# Substitutions in a minibinder designed against ApaG

The target was the Co2+/Mg2+ efflux protein ApaG from Gammaproteobacteria: MQLSNLISVQVNSNFIEQREADNQTLYVFGYHITIVNNSNEPVQLLRRHWLITDSDGNQSEVEGEGVVGLQPTIEANGEFQYSSGSTFKTQVGTMQGKFMMVDATGQPFDVAIEPFLLADSTMIH

The starting design was a 67-residue minibinder: QPFRIHFDTKEELLEFVKALEAIEQELIKSGGGSKEAREIIERLFELRIEAALDFMEEHGIDEFPFH

This is the structural model for those sequences.
Amino acid sequence: MQLSNLISVQVNSNFIEQREADNQTLYVFGYHITIVNNSNEPVQLLRRHWLITDSDGNQSEVEGEGVVGLQPTIEANGEFQYSSGSTFKTQVGTMQGKFMMVDATGQPFDVAIEPFLLADSTMIH
Amino acid sequence: QPFRIHFDTKEELLEFVKALEAIEQELIKSGGGSKEAREIIERLFELRIEAALDFMEEHGIDEFPFH
Repeated sequence: MQLSNLISVQVNSNFIEQREADNQTLYVFGYHITIVNNSNEPVQLLRRHWLITDSDGNQSEVEGEGVVGLQPTIEANGEFQYSSGSTFKTQVGTMQGKFMMVDATGQPFDVAIEPFLLADSTMIH
Repeated sequence: QPFRIHFDTKEELLEFVKALEAIEQELIKSGGGSKEAREIIERLFELRIEAALDFMEEHGIDEFPFH
């Protein structure tokens, strides 16, 4: 059984504000991630990759070390939570991607993050 | 006028974000889920968002600077 199947990623998001900048409107969202290690060994998050898609279909990619400046070790049967933000030129968009992690022996593996919606919940029926 | 923290580079912003996140993680670990800890955690998040948005405005950037 692959270790990645034992790492659960849960995401909640919320609209924060609309901001006006240089003849354009930006829509600001928070996203809140919980990573649960259901395995019997520690894992460490080293890098993340995001594919960010607005409702016009425009995409951007972001990759870098850690999340919010951290490379957490998530103990066996433990969890890690963090929050960050994203901005869109449209009122609705999605994010998806992966965490690039290592197991207890330093062997790399990826954990997929399923697409999640970023939208003002008062505008969704 | 609200207090603003100005950063010349993305690296400086990221160091500020990392410092606030470290405080948040310590509160999660030691605060026991108390109402007081959760309120501070929320404020730390708001500060990171405010800093990011101010950085974007100041430098003419339309992409959120940290994830």

The site consisted mainly of target strands and adjoining loops. The binder's first helix lay against target Val68, Gly69, Leu70, Phe80 and Gln81. Its second helix crossed target Ile16, Val28 and His32 and formed salt bridges with target Arg19, while its C-terminal tail followed target Ser84 to Thr87 and ended beside target Tyr31 and Trp50.

All structures and changes in binding were computed, not measured. Each variant was built on, and compared with, the best design so far, termed the baseline. Substitutions always refer to the binder.

(1) Glu21Phe and Leu53Asp altered both helices, where Glu21 had contacted target Val68 and Leu70, and Leu53 target Arg19 and Val28. Modelling placed the variant far below the baseline. Phe21 additionally reached target Phe80 and Tyr82. Asp53 paired with target Arg19, but left Val28 and approached the like-charged target Glu17, and binder Asp54 lost its salt bridge. Exchanging nonpolar packing for crowded negative charge may have been costly.

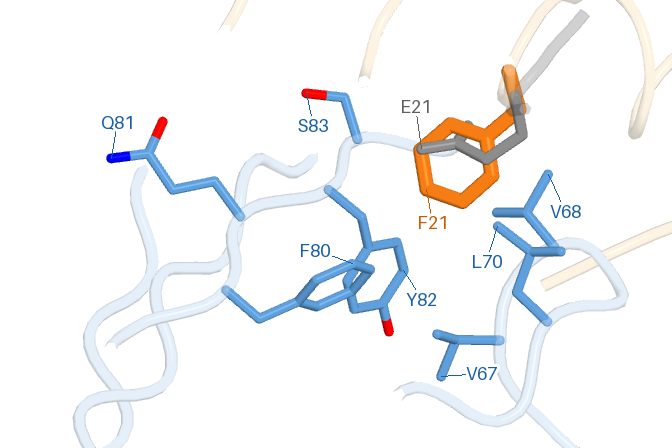
Glu21Phe near target Val68, Leu70, Phe80 and Tyr82, with the old side chain in gray, the new one in orange and target residues in blue. Each close-up shows one of several predicted models, with close polar atoms joined by dashes; the text goes by what most predictions agree on, which may be fewer bonds.

(2) Leu53Glu was combined with Phe66Asn in the tail, where Phe66 had rested on target Val68 and Ser84 and hydrogen-bonded to Ser84 through its backbone. The mutant looked like a large step backward in predicted binding. No reliable bound arrangement emerged, so new contacts could not be assigned. A carboxylate may have been poorly suited to Leu53's place against target Val28.

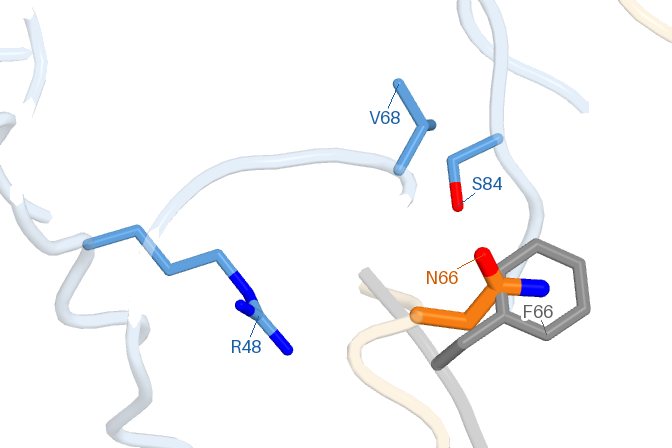
Phe66Asn with target Arg48, Val68 and Ser84.

(3) Phe45Lys and His67Trp replaced two rings. Phe45, in the second helix, had covered target Ile16, His32, Ser83 and Ser84; the terminal His67 had contacted target Tyr31, Trp50, Val62 and Val68. The change sharply decreased predicted affinity. Trp67 extended to target Ile52, Ser86 and Met95 but lost the Tyr31 hydrogen bond. Lys45 bonded to target Gln81 yet retained only Ser83 of the original patch, suggesting that a flexible, charged chain could not replace the flat ring.

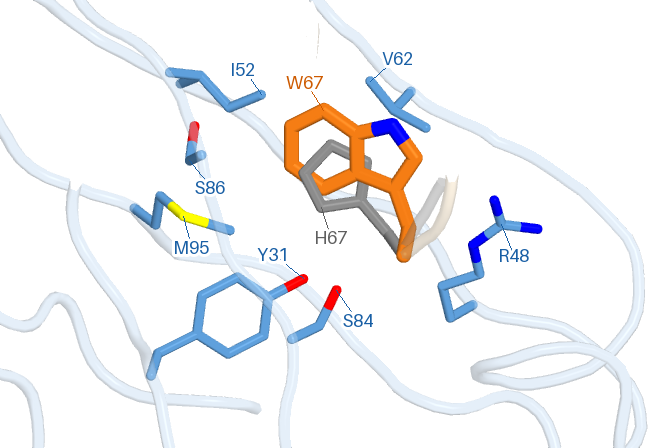
His67Trp with target Tyr31, Ile52, Val62, Ser86 and Met95.

(4) Phe64Val and Phe66Leu made both tail phenylalanines aliphatic. Phe64 had lain on target Gly85 and Ser86, and Phe66 on target Val68 and Ser84. The calculation ranked this pair well below the baseline and gave no dependable pose. Glycine leaves a strand's backbone exposed to a flat ring, and valine at position 64 may have been too short to cover it.

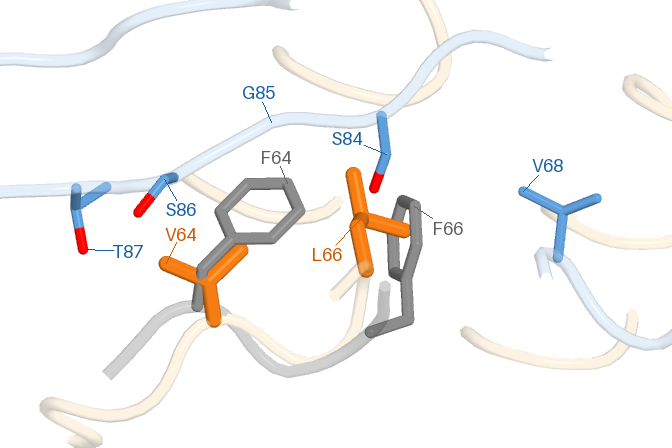
Phe64Val and Phe66Leu with target Val68 and Ser84 to Thr87.

(5) Lys18Leu, at a first-helix position touching target Gly69, accompanied His67Asn, which removed the ring lying against target Tyr31, Trp50 and Val62. In the prediction, this mutant was a step backward. Leu18 added contact with target Leu70. Asn67 kept target Val62 and hydrogen-bonded to Tyr31, Trp50 and Gly85, but lost the backbone bond to Val68. These mixed changes did not identify the cause.

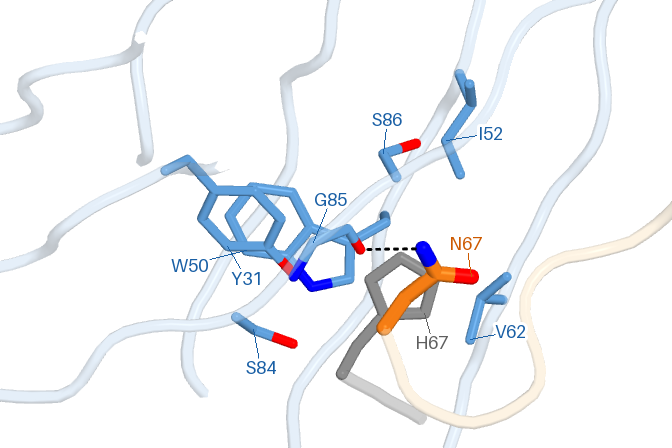
His67Asn with target Tyr31, Trp50, Val62 and Gly85.

(6) Leu53Ala and Phe66Thr shortened the side chains that had met target Arg19 and Val28, and target Val68 and Ser84, respectively. Together they greatly reduced the expected affinity. The binder could not be placed with confidence. Loss of nonpolar surface was a plausible cause, since alanine has little reach toward target Val28, although neither substitution was isolated.

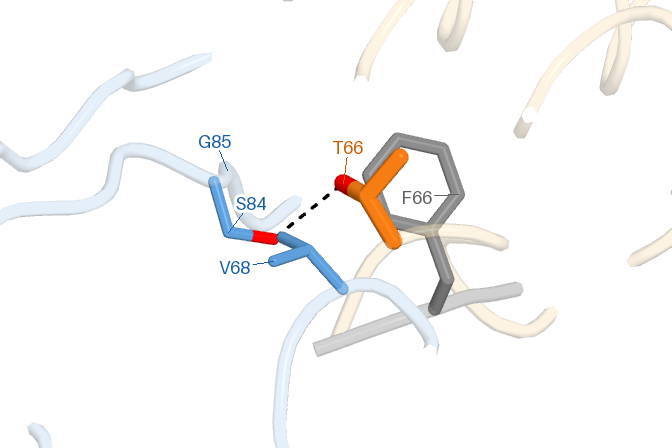
Phe66Thr with target Val68, Ser84 and Gly85.

(7) Ile28Arg changed a first-helix residue that had only grazed target Gln81, and Leu47Ile a second-helix residue with no persistent target contact. Modelling placed the variant above the baseline. Arg28 both packed against and hydrogen-bonded to target Gln81, while Ile47 stayed off the interface. Binder Arg48 also gained a bond to the backbone of target Ser83, although binder Phe66 lost its packing on Ser84. The added polar contacts may have helped, and both substitutions were carried forward.

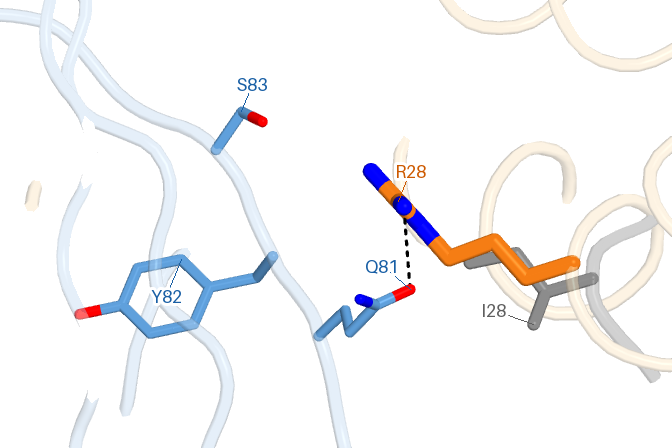
Ile28Arg with target Gln81, Tyr82 and Ser83.

(8) Glu21Tyr and Arg48Asn replaced the glutamate beside target Val68 and Leu70 and the arginine bonded to the target Ser83 backbone. The mutant appeared far weaker in predicted binding, and its position on the target was uncertain. Tyrosine may have crowded the first helix, or asparagine may have been too short to reach the strand.

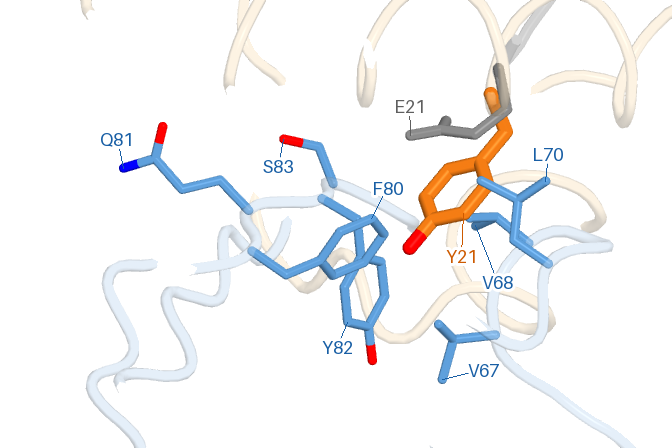
Glu21Tyr, with the variant laid onto the earlier design's pose, near target Val68, Leu70, Phe80 and Tyr82.

(9) Phe45Met and Arg48Tyr altered neighbouring turns of the second helix, which had covered the target Ile16 and His32 patch and bonded to target Ser83. The change markedly lowered computed affinity. Tyr48 preserved the hydrogen bond, whereas Met45 held target His32 and Ser83 but lost Ile16 and Ser84. Hydrophobicity without the ring's breadth may have been insufficient, though losing the arginine could also have contributed.

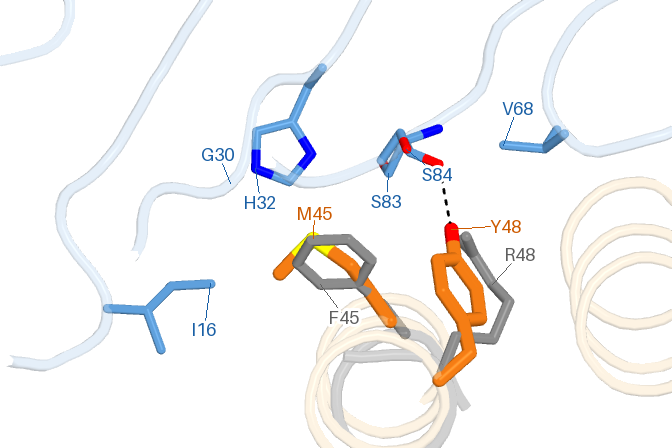
Phe45Met and Arg48Tyr with target Ile16, His32, Ser83 and Ser84.

(10) Arg28Gln shortened the partner of target Gln81, and Leu53Phe enlarged the residue on target Arg19 and Val28. The calculation put the variant far beneath the baseline. Gln28 scarcely reached target Gln81. Phe53 kept leucine's contacts and added target Thr87, but binder Met56 lost Thr87 and binder Asp54 lost its salt bridge to target Arg19. The larger ring may have displaced its neighbours.

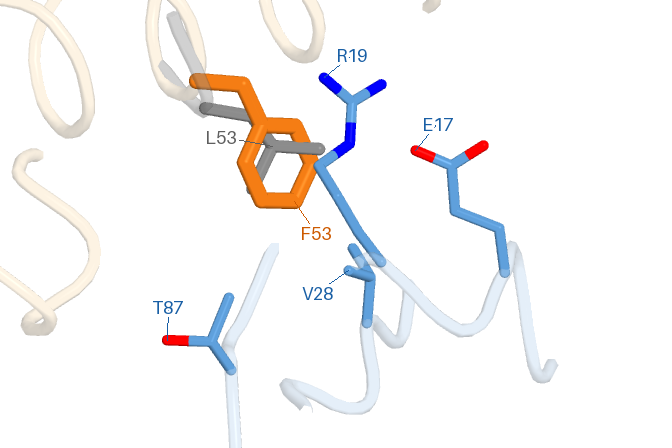
Leu53Phe with target Glu17, Arg19, Val28 and Thr87.

(11) Met56Leu and Phe64Gln affected the second-helix residue on target Thr87 and the tail ring that now spanned target Gly85 to Thr87. The prediction showed a large setback. Leu56 shifted to target Leu26, and Gln64 retained only a hydrogen bond to target Thr87. Binder Phe66 moved onto target Gly85 and Ser86, and binder Asp62 lost target Lys89, suggesting that the tail had rearranged without its ring at position 64.

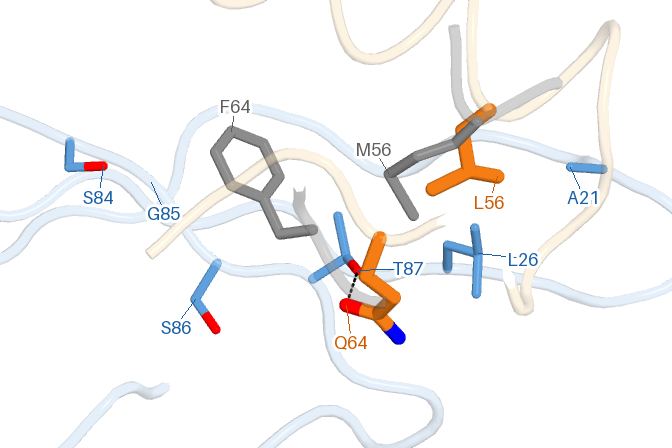
Phe64Gln and Met56Leu with target Leu26, Gly85, Ser86 and Thr87.

(12) Phe45Glu put an acid in place of the ring on target Ile16, His32, Ser83 and Ser84, while Asp62Ser removed the tail's salt bridge partner for target Lys89. Predicted affinity fell steeply. Glu45 contacted only target Ser83, and Ser62 made a backbone hydrogen bond to target Thr87. The new polar contacts probably could not repay the lost packing and charge pairing.

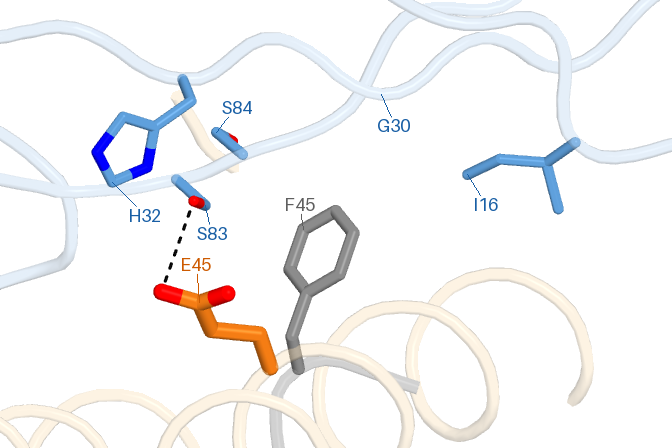
Phe45Glu with target Ile16, His32, Ser83 and Ser84.

(13) Glu21Ala and Ala22Glu moved a charge one position along the first helix. Glu21 had faced target Val68 and Leu70, while Ala22 had no stable contact. Modelling ranked the variant above the baseline. Ala21 kept both contacts, Glu22 just brushed target Leu70, and binder His67 regained a backbone bond to target Val68. A helix-favoring methyl group probably suited this nonpolar patch better than a carboxylate, although the effects were not separated. Both substitutions entered the baseline.

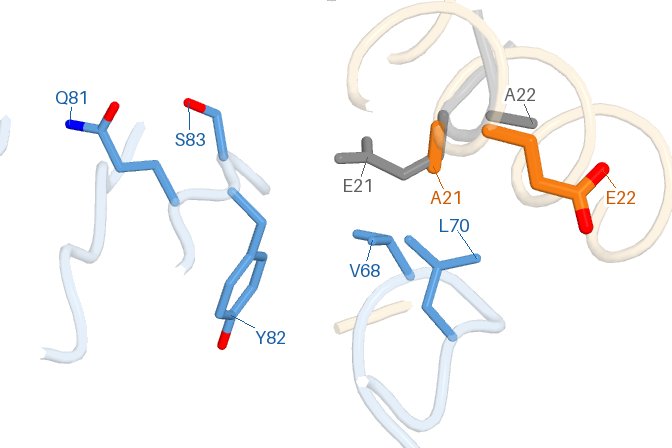
Glu21Ala and Ala22Glu with target Val68, Leu70 and Tyr82.

(14) Gly32Pro changed a loop residue away from the interface, and His67Pro replaced the terminal residue that bonded to target Tyr31 and Val68 and packed on Trp50 and Val62. The mutant looked about equal to the baseline in predicted binding and was not retained. Pro32 made no lasting contact. Pro67 packed on target Ile52 and Val62, and its backbone bonded to target Arg48, which may have offset the lost histidine contacts.

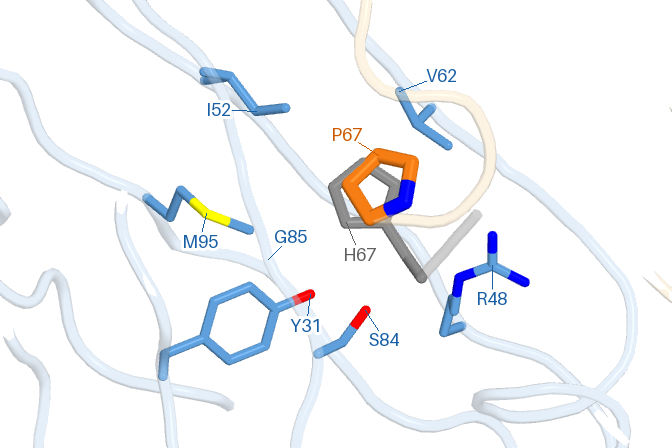
His67Pro with target Tyr31, Arg48, Ile52 and Val62.

(15) Arg48Ala and Asp62Tyr removed two charged residues, the first bonded to target Ser83 and the second to target Gln24 and Lys89. The change strongly decreased computed affinity. Ala48 lost touch with the target, Tyr62 merely packed on target Gln24, and binder Phe45 slipped off target Ile16 and His32. The two polar anchors may have helped hold the neighbouring packing in place.

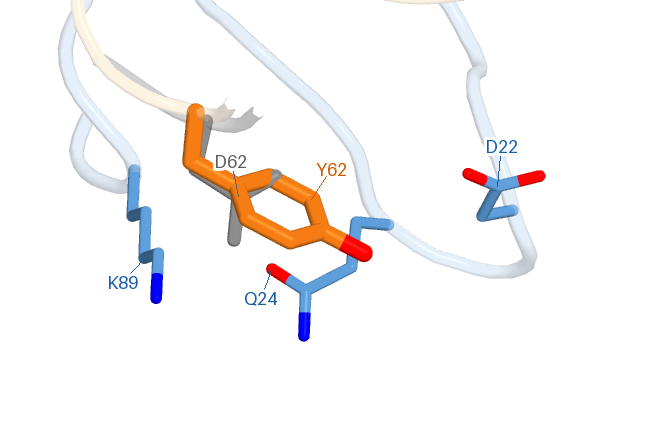
Asp62Tyr with target Asp22, Gln24 and Lys89.

(16) Arg28Tyr exchanged the hydrogen-bonding partner of target Gln81, and Glu63Trp a tail residue in marginal contact with target Val62. The calculation placed the variant level with the baseline, which was kept. Tyr28 packed on target Gln81 and His32, while binder Phe45 lost His32, and Trp63 only skimmed target Thr87. Aromatic packing apparently could stand in for the arginine's hydrogen bond.

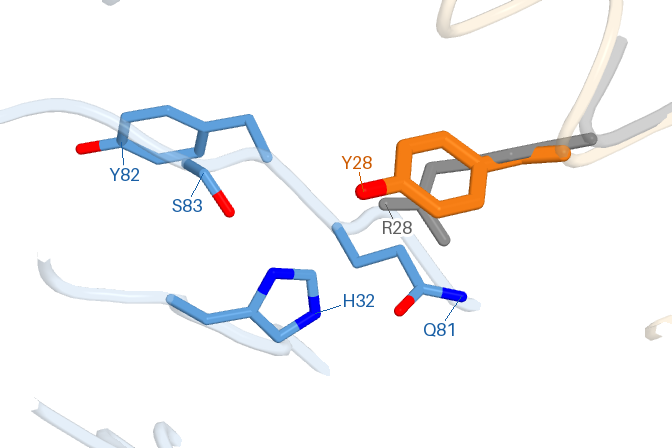
Arg28Tyr with target His32, Gln81 and Ser83.

(17) Ile49Lys altered a second-helix contact with target Ile16, and Phe64His the ring over target Gly85 to Thr87. This mutant was predicted to bind much more weakly. Lys49 kept target Ile16, reached Val28 and paired with Glu17, but approached the positive target Arg19, whose bridge to binder Asp54 disappeared. His64 bonded to target Gly85 but lost Thr87, and binder Phe66 lost its bond to target Ser84. Charge repulsion and a smaller, more polar ring could each have contributed.

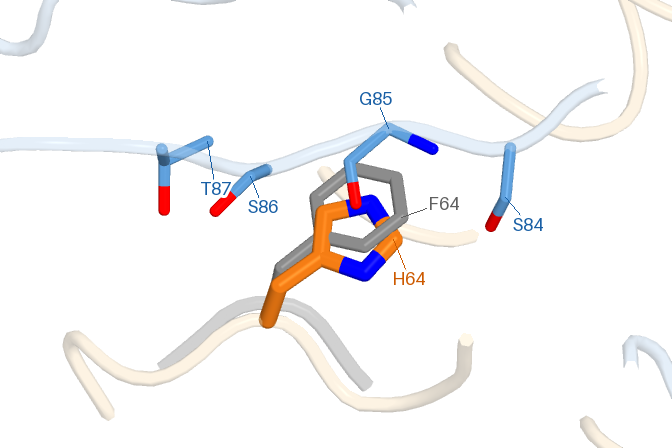
Phe64His with target Ser84, Gly85, Ser86 and Thr87.

(18) Phe66Asn and His67Pro replaced the two terminal residues, which had contacted target Val68 and Ser84, and target Tyr31, Trp50, Val62 and Val68, respectively. Predicted affinity was essentially unaltered, and the baseline stood. Asn66 and the Pro67 backbone both hydrogen-bonded to target Arg48, and Pro67 packed on target Ile52 and Val62. Phe66 thus seemed dispensable in this setting, pointing tentatively to Leu53Glu as the liability in variant 2.

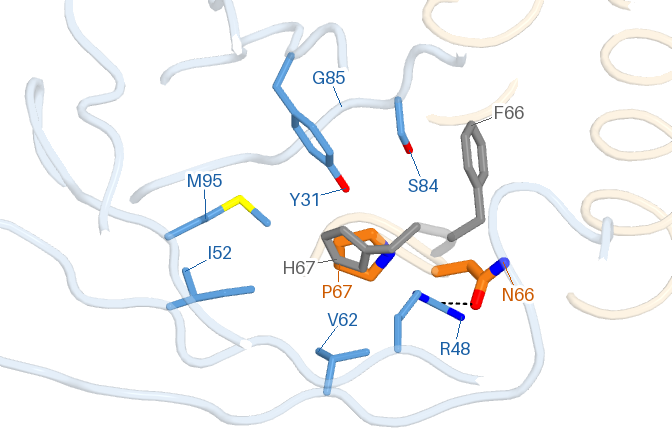
His67Pro and Phe66Asn with target Arg48, Ile52, Val62 and Ser84.

(19) Gln25Ile changed a first-helix residue that packed on target Phe80 and bonded to the Gln81 backbone, and Phe45Asn replaced the ring on the target Ile16 and His32 patch. Modelling placed the variant far below the baseline. Ile25 kept target Phe80 but could not supply the hydrogen bond, and Asn45 touched only target Ser83. Both losses plausibly weakened the modelled interface.

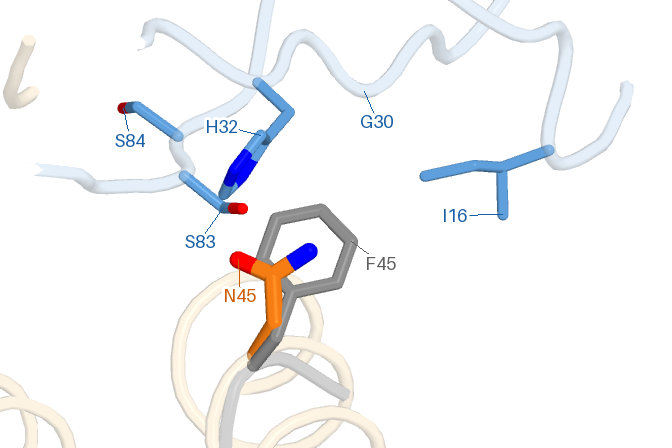
Phe45Asn with target Ile16, His32, Ser83 and Ser84.

The best design overall was variant 13, which carried Glu21Ala, Ala22Glu, Ile28Arg and Leu47Ile. It ranked above the starting design and had a confidently predicted interface.

Its sequence was: QPFRIHFDTKEELLEFVKALAEIEQELRKSGGGSKEAREIIERLFEIRIEAALDFMEEHGIDEFPFH

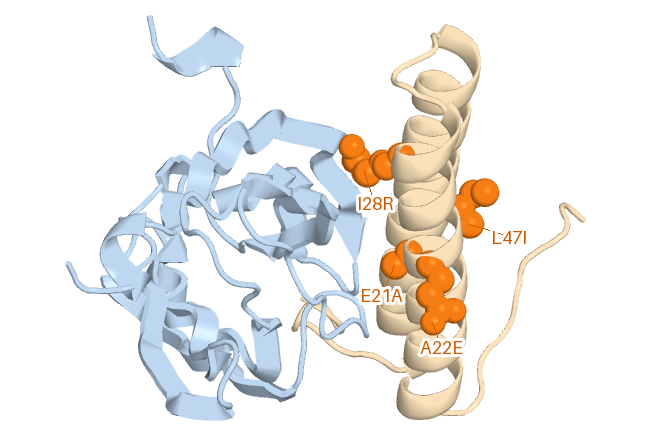
The whole final complex, with the target in pale blue, the binder in pale orange and side chains that differ from the start as orange spheres.

Because substitutions came in pairs, the preferences at individual positions remained inferences. The predictions favored a nonpolar core of binder Phe45 over target Ile16 and His32, Leu53 against target Val28, and Phe64 along target Gly85 to Thr87, supported by binder Ile49 and Met56. Every variant that replaced Phe45, Leu53 or Phe64 fared much worse, even with another hydrophobic residue.

Around this core, the predictions favored binder Asp54 and Glu57 beside target Arg19, Asp62 beside target Lys89, and Gln25 and Arg48 bonded to the target backbone at Gln81 and Ser83. Binder position 21 did best with a small residue against target Val68 and Leu70, and position 28 with arginine or tyrosine reaching target Gln81. The tail's end was more tolerant, accepting Pro67 with or without Asn66, in both cases bonding to target Arg48. The changes to avoid, on these predictions, were aromatic bulk at position 21, charge at positions 45, 49 and 53, and trading broad packing for an isolated hydrogen bond in the core.